The target is a thioesterase domain-containing protein.

Target sequence: MTDSSAPKVEYGVASLAVMASMSGLDFVRGIFARTLPEPPIMENVEPFDCSAETGHVVIHSVPSLRHYNPIGSVHGGYAAILLDSAMGLAVQSTLPQGFGYTTLEFKISFVRGMSKDTGTIRTEGKVLNAGRRVATAEARITDAKGKLVAHATTTCLVFELPKT

Starting binder sequence: VSFSEREKELIKSALPRLARIFSQFGLSKDDLSFKKWLRNLIKEHFGDDDDDDPEEAARSIASVFDDDDDDLFDFLLSDDD

Predicted starting complex, target first:
Amino acid sequence: MTDSSAPKVEYGVASLAVMASMSGLDFVRGIFARTLPEPPIMENVEPFDCSAETGHVVIHSVPSLRHYNPIGSVHGGYAAILLDSAMGLAVQSTLPQGFGYTTLEFKISFVRGMSKDTGTIRTEGKVLNAGRRVATAEARITDAKGKLVAHATTTCLVFELPKT
Amino acid sequence: VSFSEREKELIKSALPRLARIFSQFGLSKDDLSFKKWLRNLIKEHFGDDDDDDPEEAARSIASVFDDDDDDLFDFLLSDDD
């Protein structure tokens, strides 16, 4: 009989001790497996079927009316949350235990609009360069037909976490 | 490794943000371990180029903590390695 008390989604910021205790890949996979807190911003996205390999993250989500801007289309910020998350978590997934990253800048190009009728979208982040002090990554959002919705690039600072 | 001028500006603006983040995790500006970590951030990201000026980075970090007597600023610029 399997244990029915599997972890529930909890929104929050992981402690420094937890972040420092595991590899970046294990940290990202812990979030996706719900054994670590989901970032609070993601409550508005409700991502699913998320996966990570070293330098590579995939996130699925469905835009809906709640994601609209005031003039009747999916807000560019919805795409920005997805692209920034996929790129940043992809960078995180390359880091050894005891290291973190922070975003210095990212740029988004919007190619195709989204609506409540778009259906499931796939956001894929990939590291381009995993440097010791700076990492770069790219991401794309595609719709269910494989059409490009948006893409982005990021530059991230890599640093050693402080000791506790 | 040498960074472009744009990269240096982005990194410089990120260091005080990192200092604030980890102070919010409960690390104290009076803790020697945390101060050494802040100093290492400067050295790791501004120590490779003769034109680098770690003083600006140190001042921006120190400003996060209301460092009125420059104790933190002076520590961040000290050479303890």

Every structure and every effect on binding described here is a computational prediction, not a measurement.

What does E44T, in the binder's second helix, do to binding?

Prediction: The mutation is predicted to be harmless. Glu44 forms a salt bridge with the target's Arg132 and a backbone hydrogen bond to its Arg133. Threonine gives up the salt bridge but keeps the hydrogen bond and rests against Arg133, while the binder's His45 loses its hydrogen bond to the backbone of the target's Val158. The salt bridge appears dispensable, but with no gain, the starting design remains the parent sequence.

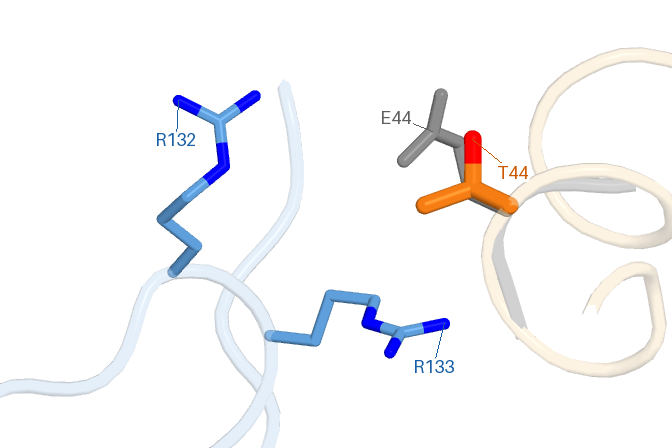
E44T beside the target's Arg132 and Arg133, with the old side chain in gray, the new one in orange and target residues in blue. Dashes in these pictures mark polar contacts in a single prediction; the text goes by what most predictions agree on, which may be fewer bonds.

How does R17A, in the first helix, fare?

Prediction: Computed binding goes down. The binder's Arg17 hydrogen bonds to Thr102 and to the backbone of Thr103, both on a target strand. Alanine is short, has no side-chain donor and makes no lasting contact, which probably accounts for the loss. Arginine stays.

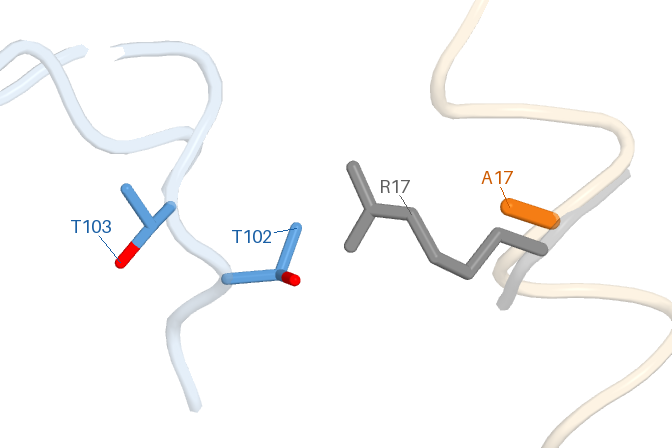
R17A with the target's Thr102 and Thr103.

What happens with F22W, further along the same helix?

Prediction: This variant is expected to be a much weaker binder. Phe22 sits against a nonpolar patch formed by the target's Leu16, Phe159, Leu161 and Pro162. Tryptophan touches all of these and reaches Met19 too, but the binder's Phe25 loses contact with the target's Ser15, Leu16 and Met19. The larger ring may fit this space poorly, and it is not kept.

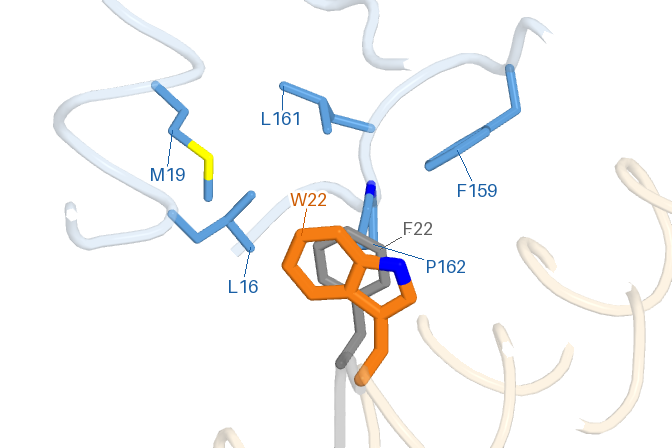
F22W among the target's Leu16, Met19, Phe159, Leu161 and Pro162.

What is the effect of L18E, also in the first helix?

Prediction: The mutation is computed to be strongly unfavorable. The binder's Leu18 lies against the target's Thr102 and Phe159. With glutamate there, the complex cannot be modelled reliably, so the new contacts are unknown. A likely cause is the cost of shielding a charge from water beside an aromatic ring. The parent sequence keeps leucine.

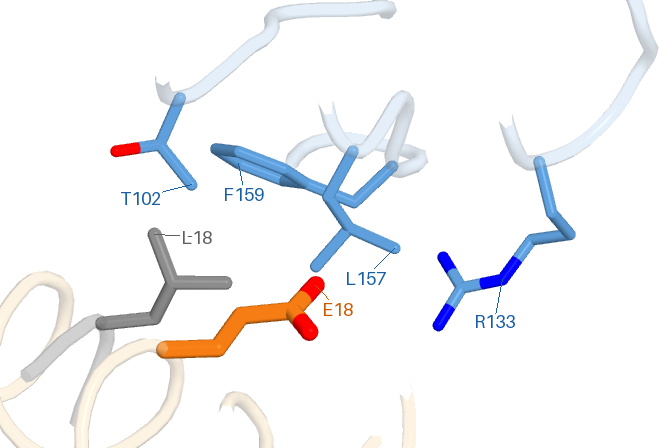
L18E with the target's Thr102, Arg133, Leu157 and Phe159.

How does binding respond to V1P, at the binder's N-terminus?

Prediction: Computed binding is about the same. Val1 only grazes the target's Arg133, whereas the proline variant makes a backbone hydrogen bond to it. At an exposed chain end, where water competes for such bonds, this may be worth little. Proline is not adopted.

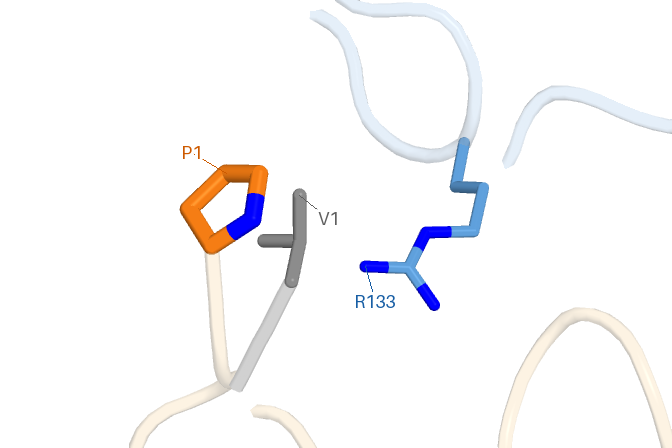
V1P next to the target's Arg133.

What about L10Q, in the first helix?

Prediction: The change is predicted to be harmless. The binder's Leu10 rests on the target's strand residues Leu104 and Glu105. Glutamine preserves that packing and adds a hydrogen bond to Glu105, perhaps making up for its less hydrophobic surface. The parent sequence is unchanged.

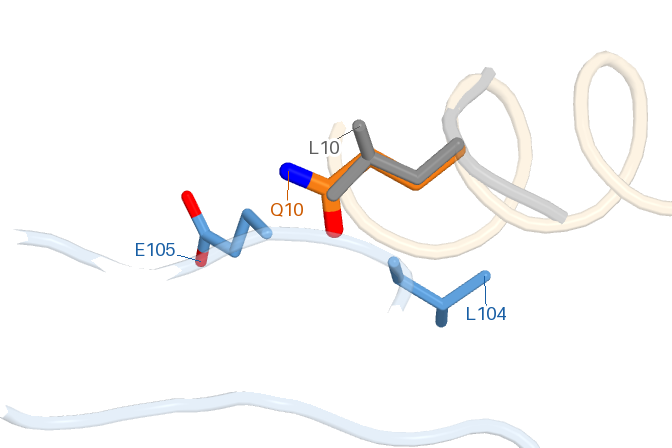
L10Q with the target's Leu104 and Glu105.

What does R17Y do in the first helix?

Prediction: The variant is predicted to bind more weakly. Arginine's hydrogen bonds to the target's Thr102 and Thr103 disappear, and tyrosine merely brushes Thr102. The binder's Phe25 also loses touch with the target's Ser15. Since both a small residue and a large aromatic fall short, arginine's long, flexible reach and hydrogen bond donors seem to be what matters. It stays.

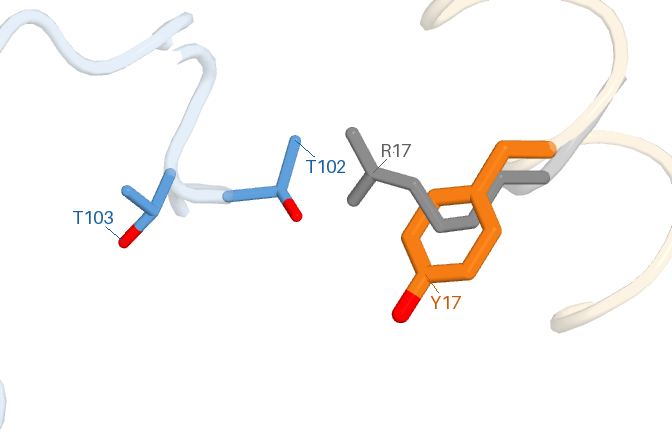
R17Y with the target's Thr102 and Thr103.

How does H45F, in the second helix, fare?

Prediction: Computed binding goes up. His45 lies against the target's Arg133 and Leu157 and hydrogen bonds to the backbone of Val158. Phenylalanine keeps the packing without that bond. Nearby in the binder, Glu44 gains packing against Arg133, while Asp48 loses its salt bridge to it. A nonpolar ring plausibly suits the leucine and the arginine's hydrocarbon stem well enough to outweigh the lost polar contacts. This variant becomes the parent sequence.

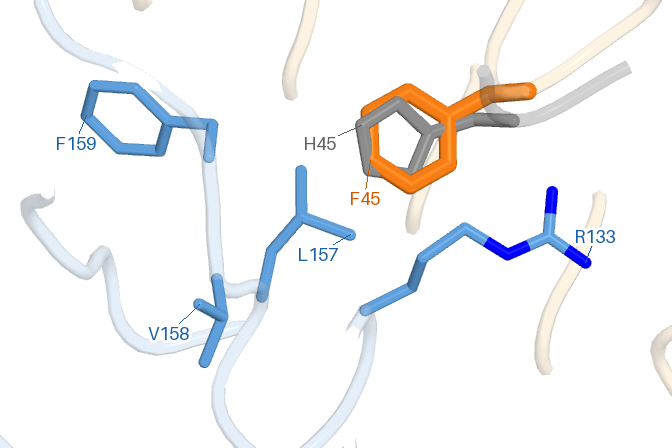
H45F with the target's Arg133, Leu157, Val158 and Phe159.

What happens when L18D is made in this parent sequence?

Prediction: It is expected to be a far weaker binder. Aspartate still touches the target's Thr102 and even hydrogen bonds to it, but leucine's contact with Phe159 is gone. The binder's Val1 and Glu44 also lose the backbone hydrogen bonds they make to the target's Arg133 in the current parent sequence. A new polar bond seems a poor exchange for nonpolar packing here, and Leu18 remains.

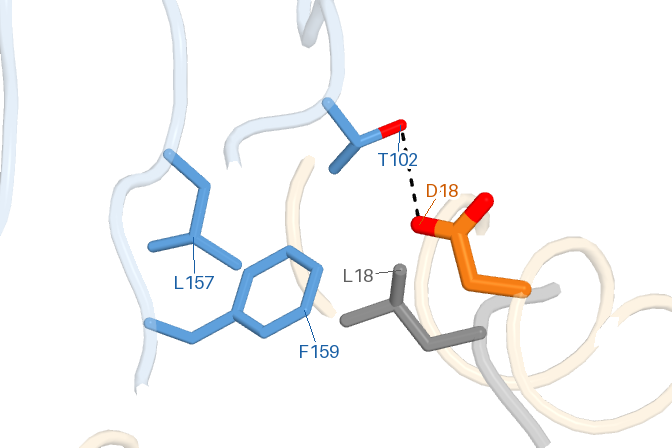
L18D with the target's Thr102, Leu157 and Phe159.

What is the effect of F34I, in the second helix?

Prediction: The mutation is predicted to be very harmful. The binder's Phe34 has no persistent contact with the target. Isoleucine touches the target's Pro162, while the binder's Leu27 loses that same contact and Val1 loses its hydrogen bond to Arg133. These shifts do not readily explain so large a drop. Phe34 may support the binder's own fold, and it is retained.

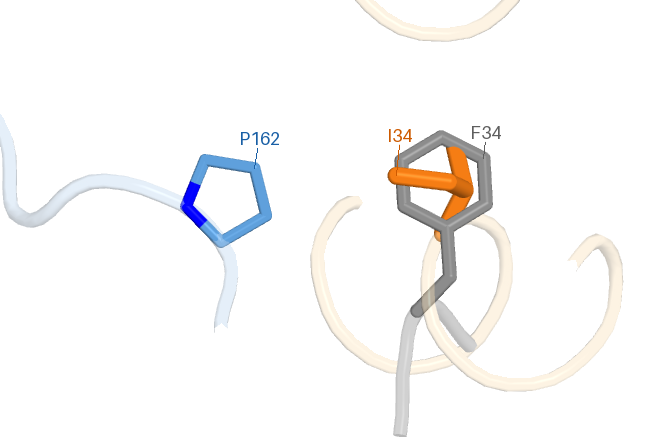
F34I near the target's Pro162.

How does V1Q, at the N-terminus, affect binding?

Prediction: This variant is predicted to bind more tightly. Val1's backbone hydrogen bond to the target's Arg133 gives way to glutamine packing against that residue, and the binder's Glu44 loses a salt bridge it makes with Arg133 in the parent sequence. A longer polar side chain may lie more comfortably along an exposed arginine, though the contacts give no clear reason for the gain. V1Q joins H45F in the parent sequence.

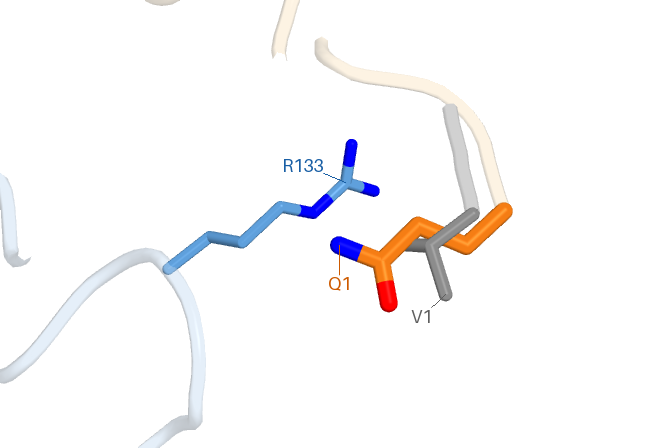
V1Q next to the target's Arg133.

What does L27F do, in the loop after the binder's first helix?

Prediction: Computed binding barely moves. Leu27 touches the target's Pro162, and phenylalanine extends that contact to Leu16, Lys163 and Thr164. Meanwhile, the binder's Phe25 comes away from the target's Val13, Ser15 and Met19. The gains and losses may simply cancel, and leucine stays.

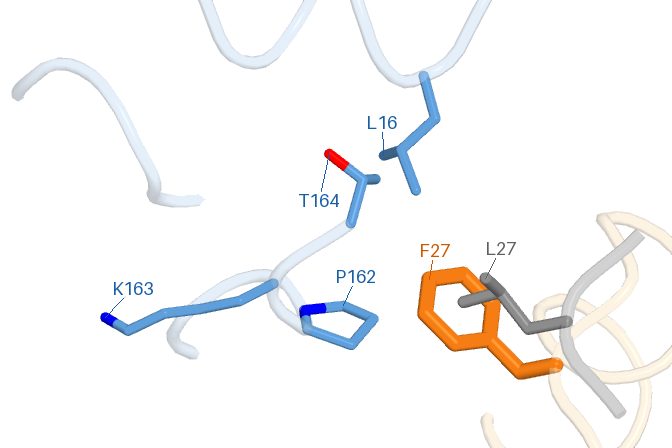
L27F with the target's Leu16, Pro162, Lys163 and Thr164.

How does F22W fare now that the parent sequence carries V1Q/H45F?

Prediction: It is again computed to be strongly unfavorable. Tryptophan adds the target's Met19 to phenylalanine's contacts, and the binder's Glu44 regains its salt bridge with the target's Arg133. This time Phe25 loses nothing, so its displacement cannot be the general explanation. The contacts leave the drop unexplained, though a poor fit of the bulkier ring would be consistent with both results. Phe22 remains.

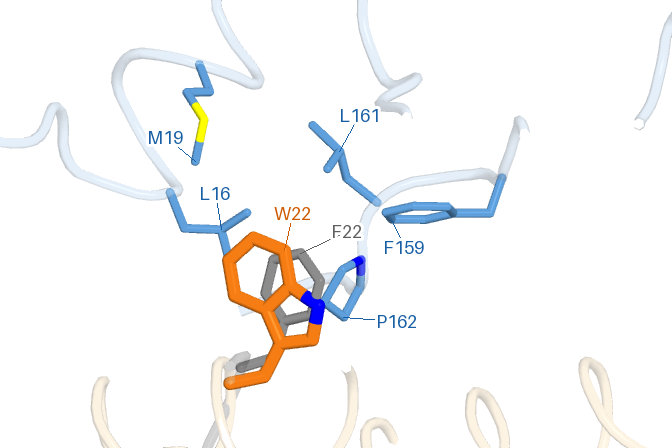
F22W with the target's Leu16, Met19, Phe159, Leu161 and Pro162.

And what does E44T do in the V1Q/H45F background?

Prediction: The mutation is computed to be neutral. Threonine removes the salt bridge with the target's Arg132 but retains both the backbone hydrogen bond and the packing against Arg133. As before, the charge seems to contribute little, perhaps because an exposed ion pair competes with water. The parent sequence keeps glutamate.

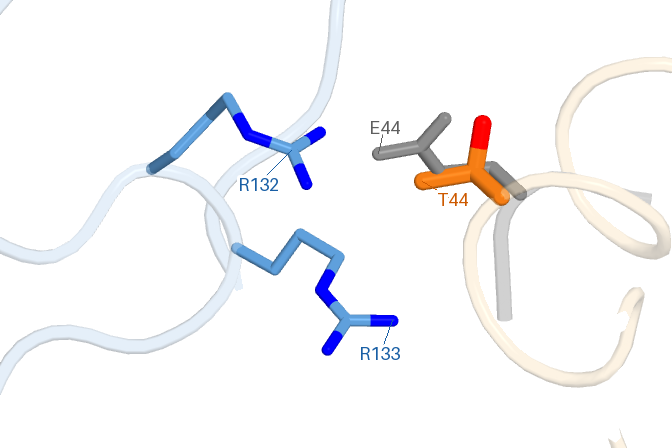
E44T beside the target's Arg132 and Arg133.

What happens with F45H, which restores the starting residue in the second helix?

Prediction: The variant is expected to be a weaker binder. Phe45 contacts the target's Arg133 and Leu157, but histidine holds on only to Leu157 and does not recover its earlier hydrogen bond to Val158. The binder's Glu44 also stops packing against Arg133. The swap has now been made in both directions, and both support the nonpolar ring, which stays.

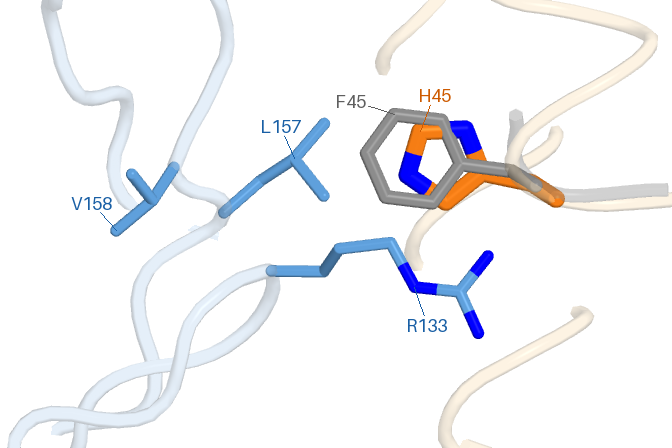
F45H with the target's Arg133, Leu157 and Val158.

How does binding respond to S2N, in the binder's N-terminal loop?

Prediction: The mutation is predicted to be harmless. Neither serine nor asparagine makes a lasting contact with the target, so exchanging these small polar residues probably leaves the interface alone. It is not carried forward.

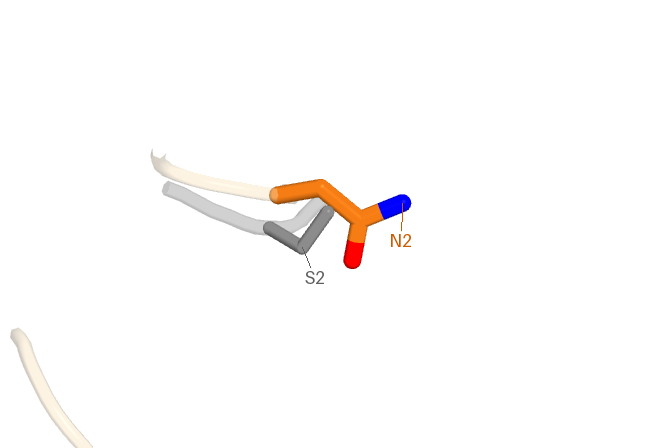
S2N, with no target residue close enough to be drawn.

What is the effect of R6K, in the first helix?

Prediction: Computed binding holds about steady. The binder's Arg6 forms a salt bridge with the target's Glu105, and lysine does likewise. Either long, positively charged side chain appears to serve, and the parent sequence keeps arginine.

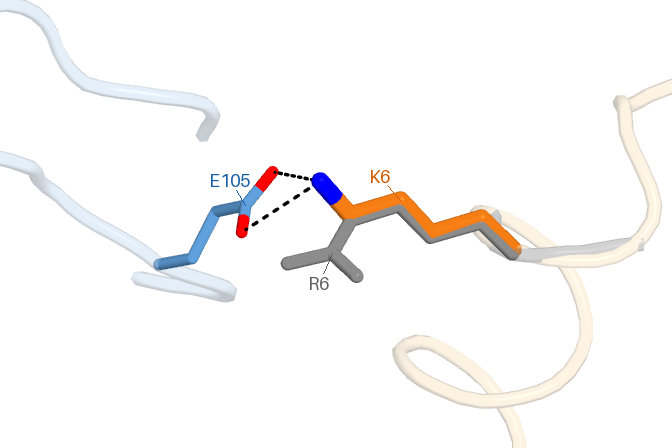
R6K with the target's Glu105.

How does L18H, in the same helix, fare?

Prediction: Computed binding goes down sharply. Histidine touches the target's Phe159 but loses leucine's contact with Thr102. Elsewhere, the binder's Phe25 lets go of the target's Val13 and Met19, while Glu44 gains a salt bridge with Arg133. Histidine is mostly uncharged, so negative charge cannot be the whole problem at this position. All three replacements are more polar than leucine and differently shaped, suggesting that a well-fitted nonpolar side chain is needed. Leucine stays.

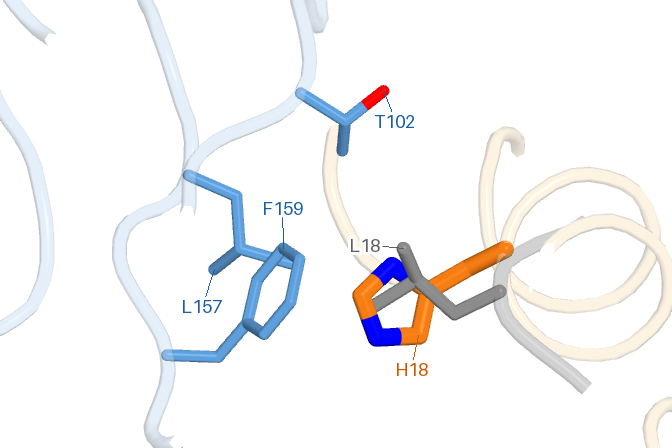
L18H with the target's Thr102, Leu157 and Phe159.

The best design overall is V1Q/H45F, which has a confidently modelled interface and is predicted to bind more tightly than the starting design.

Final binder sequence: QSFSEREKELIKSALPRLARIFSQFGLSKDDLSFKKWLRNLIKEFFGDDDDDDPEEAARSIASVFDDDDDDLFDFLLSDDD

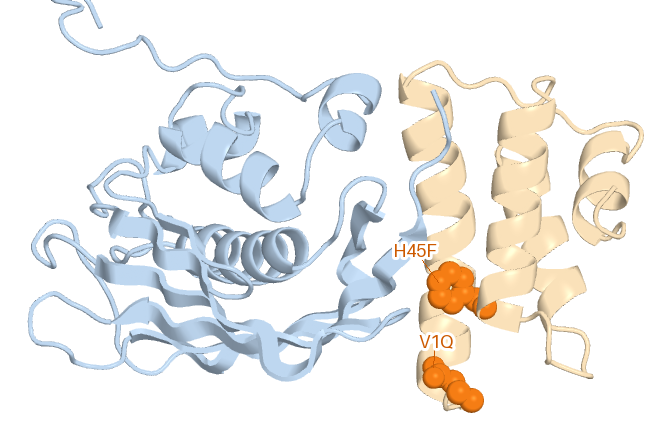
The final complex, with the target in pale blue, the binder in pale orange and the side chains changed by V1Q/H45F as orange spheres.

For this target, the predictions favor closely fitted nonpolar side chains around its Phe159, Leu161 and Pro162. The binder's Leu18 and Phe22 are the most sensitive of the tested contact positions. Its Trp37 lies on the same patch, with Phe25 covering the target's neighboring Leu16 and Met19, though neither is tested by mutation. Binder position 17 favors arginine, whose donors reach the target's Thr102 and Thr103. Around the target's Arg133, the predictions prefer phenylalanine at binder position 45, where it also meets Leu157, and glutamine at position 1.

Other binder positions are more forgiving. Position 6 accepts arginine or lysine opposite the target's Glu105, position 10 leucine or glutamine, position 27 leucine or phenylalanine, and position 44 glutamate or threonine. The predictions argue against charged or polar residues at 18, tryptophan at 22, alanine or tyrosine at 17, and isoleucine in place of Phe34, even though that phenylalanine has no steady hold on the target. Extra contacts alone are a poor guide here, since several variants gain them while computed binding stays level or falls.